Engineer: The target is a nucleotidyltransferase domain-containing protein from Eubacteriales, possibly just one domain of it, and the binder is a nanobody.

The target sequence is: MKETGIKPIVLNEIVDFAVKYGLEMVILFGSRAKGSYQRASDIDLAVEGGDIDKFAVAMEEETSTLLKFDVLK

The starting nanobody is: QVKLQESGGGLVQPGGSLRLSCASSVPISSFYAMGWYRQAPGKQRELVAGISNRGITHYADSVKGRFTISRDDAKNTVFLQMNSLTTEDTAVYYCNAKSLEGLVLITYWGQGTQVTVSS

Modelled complex:
Amino acid sequence: MKETGIKPIVLNEIVDFAVKYGLEMVILFGSRAKGSYQRASDIDLAVEGGDIDKFAVAMEEETSTLLKFDVLK
Amino acid sequence: QVKLQESGGGLVQPGGSLRLSCASSVPISSFYAMGWYRQAPGKQRELVAGISNRGITHYADSVKGRFTISRDDAKNTVFLQMNSLTTEDTAVYYCNAKSLEGLVLITYWGQGTQVTVSS
């Protein structure tokens, strides 16, 4: 796994919700993708397919992190 | 190159059962998740069932209690047991697998297998 500062449990939650809501692609971008993040930096995800609105809600409400997700279509 | 091949589709009467198989050209332990989707004519493709590499399963509400997803890592195969079928289950069923490749969680798709529930 690249050095993104995202804990493995959070990565697994992203995958589990991507499955649940039928997403076809999830791309990490922004500072965490570039390696220039700070500890509190947002988790920026570009997504495609499925029920993106429910996925975005799950990222904010049902994950093990207090970090903010930016979910873009 | 990842290839997924579905099998087990066909024609079945309402109330019947089918078992779909999805064979992978690579070890399925390398995927973060695998799943089954379906697409009926004129409708968008929808999730049927998914299973993660940690064994966590998800089901569409319309199939809960009737369908069971499972995986056999030794056979590089994911299965969908479909019981109590109705005409509403008629669709092309697609296997997929989610792989983390760099910073991208990408989905590989099979070619699909037709399931037809009709008297």

Where does it sit on the target?

Analyst: The site covers a helix bearing the target's Asn12, Val15, Asp16, Val19 and Lys20, a short loop, and a strand from Glu24 to Leu28. The nanobody's CDR3 pairs with that strand, CDR1 and CDR2 face the helix, and framework residues contribute as well. Numbering is sequential along each chain, with no antibody scheme. All structures and binding effects here are computed, not measured.

Engineer: Take Ser99Ala in CDR3. What does the serine touch, and how does the candidate fare?

Analyst: Ser99 has no persistent contact with the target, and the predicted effect is neutral. Alanine makes none either, so the hydroxyl seems dispensable. The starting design remains the current lead.

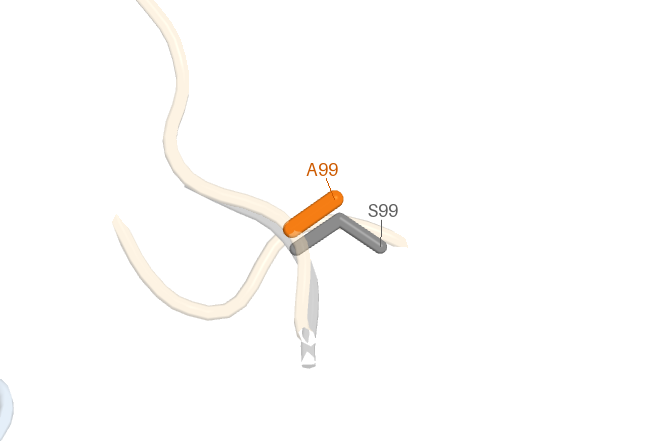
Ser99Ala has no target residue near enough to draw; in the close-ups, old side chains are gray, new ones orange and target residues blue. Dashes in these pictures mark polar contacts in a single prediction; some don't hold up in repeat predictions, and the text doesn't count them.

Engineer: What about Gly50Lys in CDR2, where the glycine just grazes the target's Val19?

Analyst: It underperforms in silico by a wide margin, and the modelled complex has no reliable arrangement. Glycine has no side chain, so a long, charged one may simply not fit against the helix.

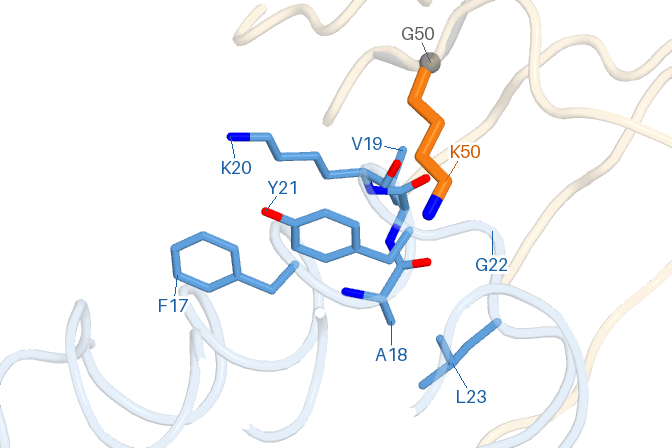
Gly50Lys, overlaid on the earlier design's pose, with target residues including Ala18, Val19 and Lys20.

Engineer: And Gly50Val together with His58Lys?

Analyst: Gly50 again brushes Val19, while His58, also in CDR2, hydrogen-bonds to the backbone of the target's Asp16 and rests against Val19 and Lys20. The predicted effect is strongly negative, with no trustworthy placement of the nanobody. Valine could crowd the helix, or lysine could be repelled by the target's Lys20. The pair doesn't tell us which change is responsible.

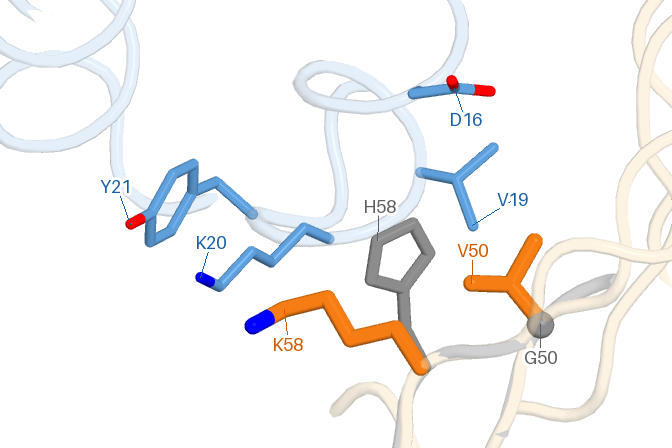
Gly50Val and His58Lys, overlaid on the earlier design's pose, with the target's Asp16, Val19, Lys20 and Tyr21.

Engineer: How does Leu103Phe do in CDR3?

Analyst: Leu103 lies against the target's Leu28 and Ala33, and its backbone hydrogen-bonds to that of Leu28. The candidate is level with the current lead in silico. Phenylalanine keeps those contacts and also reaches the target's Lys2 and Thr4. There seems to be room for a ring, but extra contact brings no predicted gain, so leucine stays.

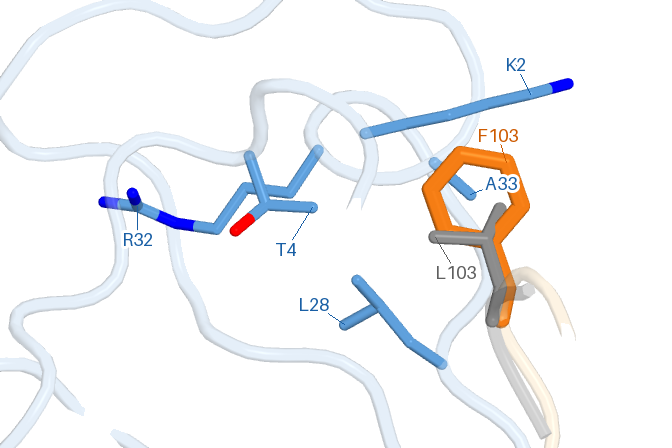
Leu103Phe with the target's Lys2, Thr4, Leu28, Arg32 and Ala33.

Engineer: What happens with Thr107Arg, further along CDR3?

Analyst: Thr107 sits against the target's Glu24 and hydrogen-bonds to its backbone through both main chain and side chain. The predicted effect is negative, and the binding geometry becomes uncertain. Arginine might look like a partner for glutamate, but it probably can't replace a short hydroxyl reaching the strand's backbone.

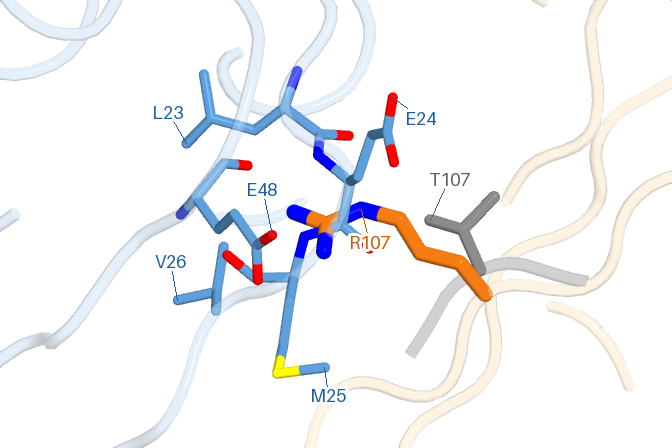
Thr107Arg, overlaid on the earlier design's pose, with target residues including Leu23, Glu24 and Glu48.

Engineer: Consider Leu105Met, in the same stretch.

Analyst: Leu105 nestles against the target's Val15 and Val26 and pairs its backbone with Val26, bridging helix and strand. Methionine underperforms badly in silico, leaving no dependable model of the complex. Both residues are hydrophobic, so I infer that shape matters: a flexible, unbranched chain may fill this spot less well than leucine.

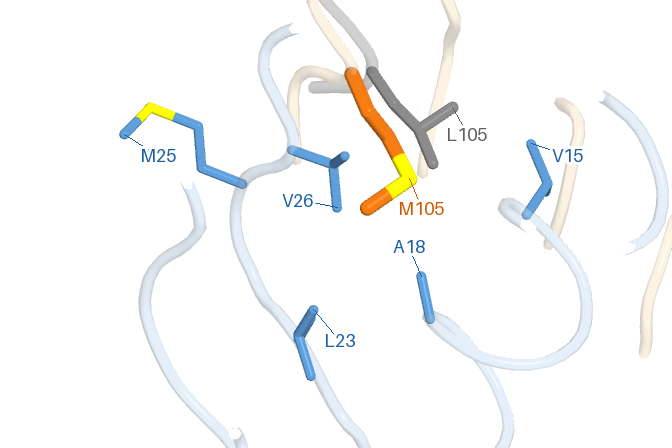
Leu105Met with the target's Val15, Ala18, Leu23, Met25 and Val26.

Engineer: Back at the threonine that bonds to the target's Glu24, what does Thr107Ala do?

Analyst: This candidate underperforms in silico, and its position on the target is unresolved. Alanine is small, so bulk can't be the whole explanation at this position. Like arginine it lacks the hydroxyl, which points to that hydrogen bond as the likely loss.

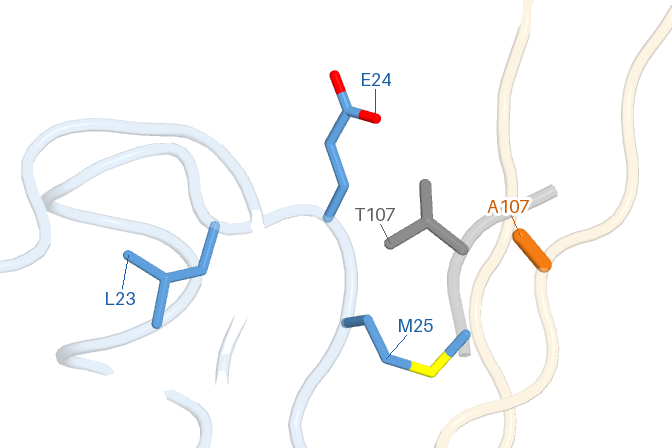
Thr107Ala with the target's Leu23, Glu24 and Met25.

Engineer: And His58Asn by itself?

Analyst: It replaces the ring that bonds to the target's Asp16 backbone and leans on Val19 and Lys20. The predicted effect is heavily negative, and no convincing complex emerges. Asparagine can form hydrogen bonds but offers less surface, so histidine's reach and flat shape may matter. This also shows that position 58 is sensitive even with Gly50 intact.

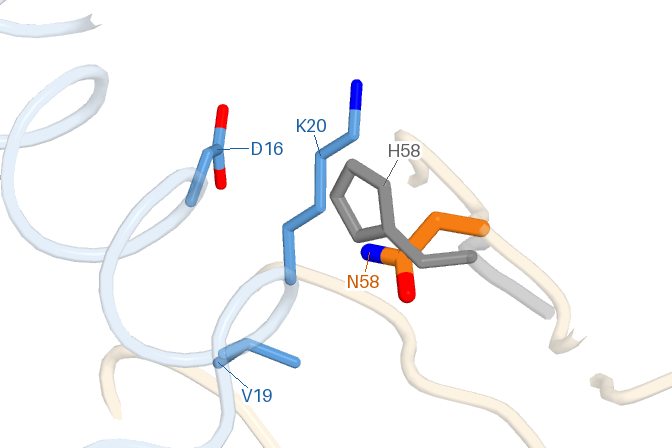
His58Asn with the target's Asp16, Val19 and Lys20.

Engineer: In CDR1, Tyr32 rests on the target's Val15. What does Tyr32Phe give?

Analyst: A large negative predicted effect, with no well-defined docking. Only the hydroxyl is removed, and the tyrosine shows no hydrogen bond to the target, so the contacts don't explain it. Perhaps this position needs a polar tip.

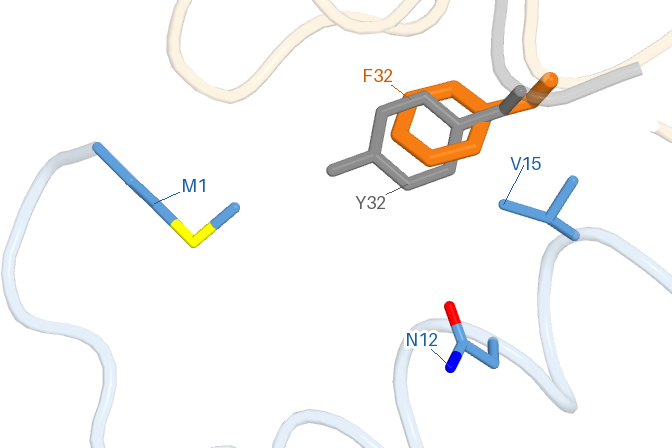
Tyr32Phe with the target's Met1, Asn12 and Val15.

Engineer: How about Thr107Lys, at the threonine lying against the target's Glu24?

Analyst: Lysine underperforms in silico too, and the model can't place the nanobody with any certainty. Neither positive residue benefits from the nearby glutamate, which fits a need for a short hydroxyl. The current lead is still the starting design.

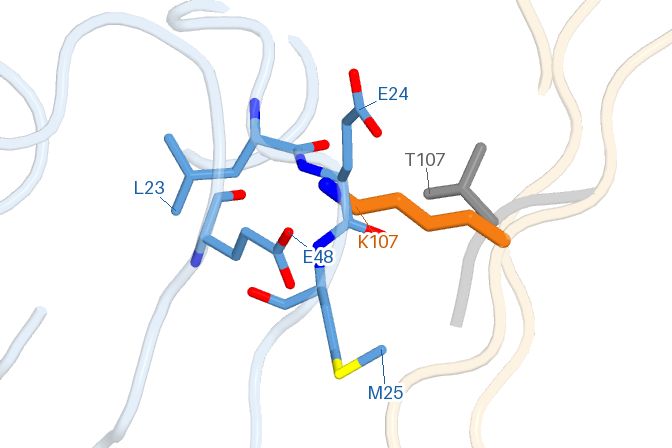
Thr107Lys, overlaid on the earlier design's pose, with the target's Leu23, Glu24, Met25 and Glu48.

Engineer: What about Val104Thr in CDR3?

Analyst: Val104 lies across the target's Met25 and Ile27. The candidate outperforms the current lead in silico and takes its place. Threonine touches the same residues and keeps valine's branched shape, which suits a strand. Its hydroxyl may be more comfortable at a partly exposed position, though no new bond from it accounts for the gain.

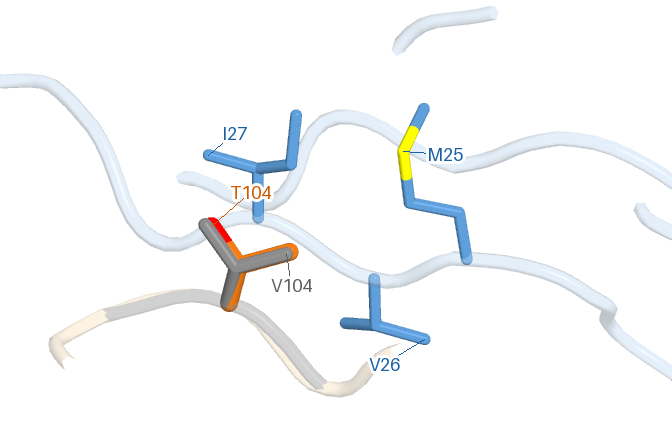
Val104Thr with the target's Met25, Val26 and Ile27.

Engineer: With Thr104 in place, what does Tyr32Lys do at the contact with the target's Val15?

Analyst: The predicted effect is positive, so Lys32 joins Thr104 in the current lead. Lysine still lies against Val15, presumably through the hydrocarbon part of its chain. Tyrosine and lysine both have a nonpolar body and a polar end, whereas phenylalanine lacks the polar end. That may be the pattern, although the contacts don't show why lysine does better than tyrosine.

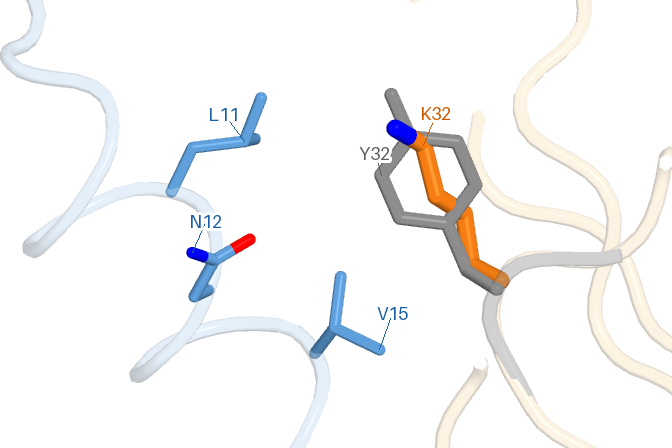
Tyr32Lys with the target's Leu11, Asn12 and Val15.

Engineer: And Thr104Asp, where the threonine covers the target's Met25 and Ile27?

Analyst: In silico it underperforms by a long way. Aspartate keeps Ile27 but loses Met25. Elsewhere, the nanobody's Thr107 loses its main-chain pairing with Glu24, Tyr37 its hydrogen bond to the Val19 backbone, and Lys98 its contact with Ala18, although His58 regains a bond to the Asp16 backbone. A charged residue that is poor at forming strands probably unsettles the pairing on this hydrophobic patch. Thr104 stays.

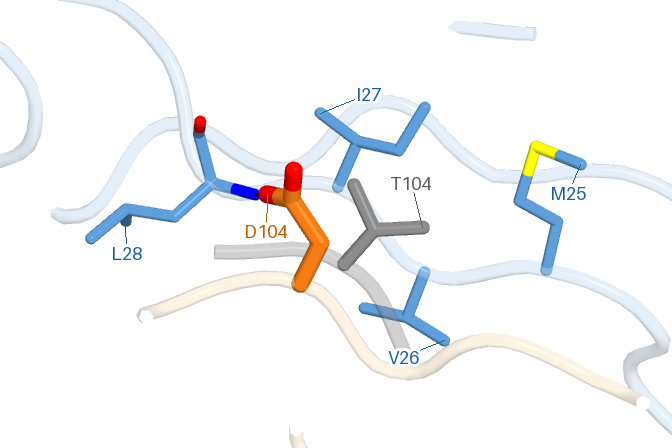
Thr104Asp with the target's Met25, Val26, Ile27 and Leu28.

Engineer: What does Leu100Ile do in CDR3?

Analyst: In the current lead, Leu100 only skims the target's Leu11. The predicted effect is neutral. Isoleucine makes fuller contact with Leu11, but this spot seems to accept either shape, and leucine is retained.

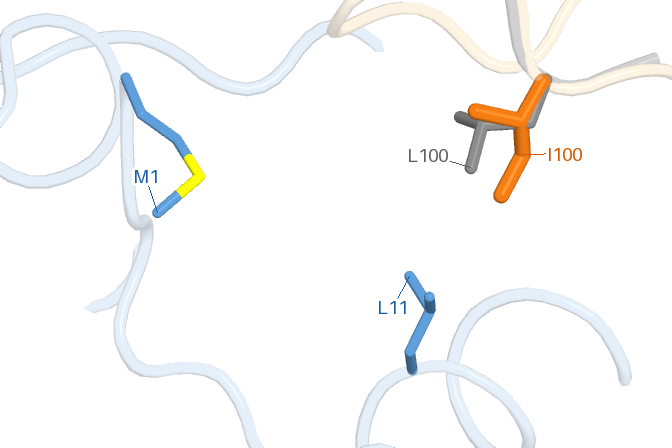
Leu100Ile with the target's Met1 and Leu11.

Engineer: What about Ile106Val and Thr107Ser together?

Analyst: Ile106, in CDR3, has only glancing contact with the target's Glu24. Thr107 at this stage rests on Glu24, pairs with its main chain, and bonds to the backbones of both Leu23 and Glu24. The candidate outperforms in silico, and both changes enter the current lead.

Val106 remains marginal to the interface. Ser107 keeps the Glu24 interactions, though not the bond to Leu23, and the nanobody's framework Trp109 gains a hydrogen bond to Glu24. Serine preserves the hydroxyl that arginine, alanine and lysine lack, and the smaller side chains may let this end settle more closely. Neither change can be credited alone.

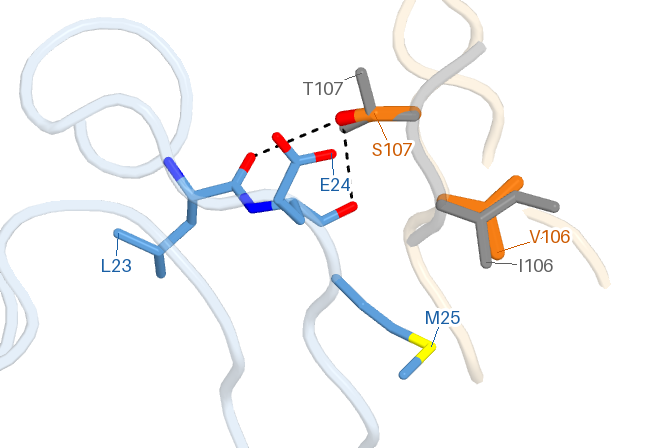
Ile106Val and Thr107Ser with the target's Leu23, Glu24 and Met25.

Engineer: And Ile56Gly combined with Lys98Asp?

Analyst: Ile56 in CDR2 hardly reaches the target's Asp16, while Lys98 in CDR3 lies along Val19 and hydrogen-bonds to the backbone of Leu23. The predicted effect is sharply negative, and the model offers no credible bound arrangement. Aspartate is short and can't donate that hydrogen bond, making it a plausible cause. Glycine could also loosen CDR2, and the two effects aren't separated.

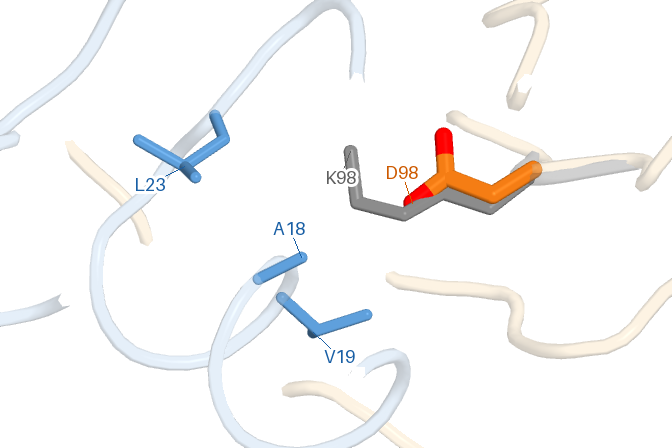
Lys98Asp with the target's Ala18, Val19 and Leu23.

Engineer: Which design comes out best overall?

Analyst: The one carrying Tyr32Lys, Val104Thr, Ile106Val and Thr107Ser. It far outperforms the starting nanobody in silico, and its interface is predicted with confidence.

Its sequence is: QVKLQESGGGLVQPGGSLRLSCASSVPISSFKAMGWYRQAPGKQRELVAGISNRGITHYADSVKGRFTISRDDAKNTVFLQMNSLTTEDTAVYYCNAKSLEGLTLVSYWGQGTQVTVSS

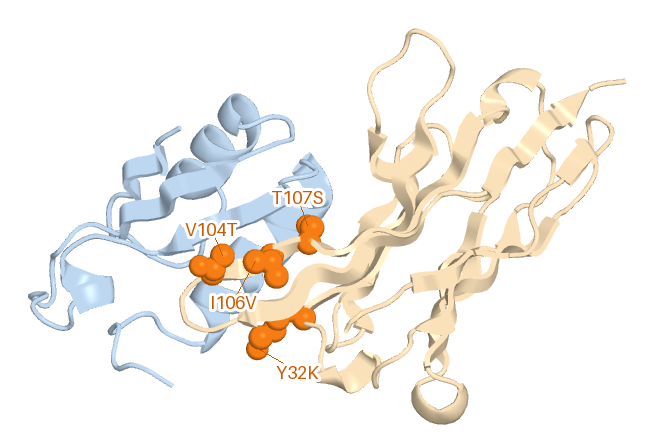
The whole final complex, with the target pale blue, the binder pale orange and side chains that differ from the start as orange spheres.

Engineer: So what does this target want from a binder?

Analyst: The predictions favor a CDR3 that pairs with the target's strand, with binder positions 103, 105 and 107 bonding to the backbones of Leu28, Val26 and Glu24. They favor leucine at 105, a branched, uncharged residue at 104, preferably threonine, and a small hydroxyl-bearing residue at 107, with serine alongside Val106 doing best. Positions 99, 100 and 103 tolerate the conservative swaps tried.

Against the helix, they favor glycine at 50, histidine at 58, and a polar-tipped side chain at 32, preferably lysine, lying on the target's Val15. The best model also retains the binder's Lys98 bond to the Leu23 backbone, salt bridges from its Arg54 to Asp16 and Arg45 to Glu24, and framework contacts from Tyr37, Leu47 and Trp109, though none of these is tested alone.

The predictions argue against lysine at 50, asparagine at 58, phenylalanine at 32, aspartate at 104, methionine at 105, and giving up the hydroxyl at 107, even for a positive charge beside the target's Glu24.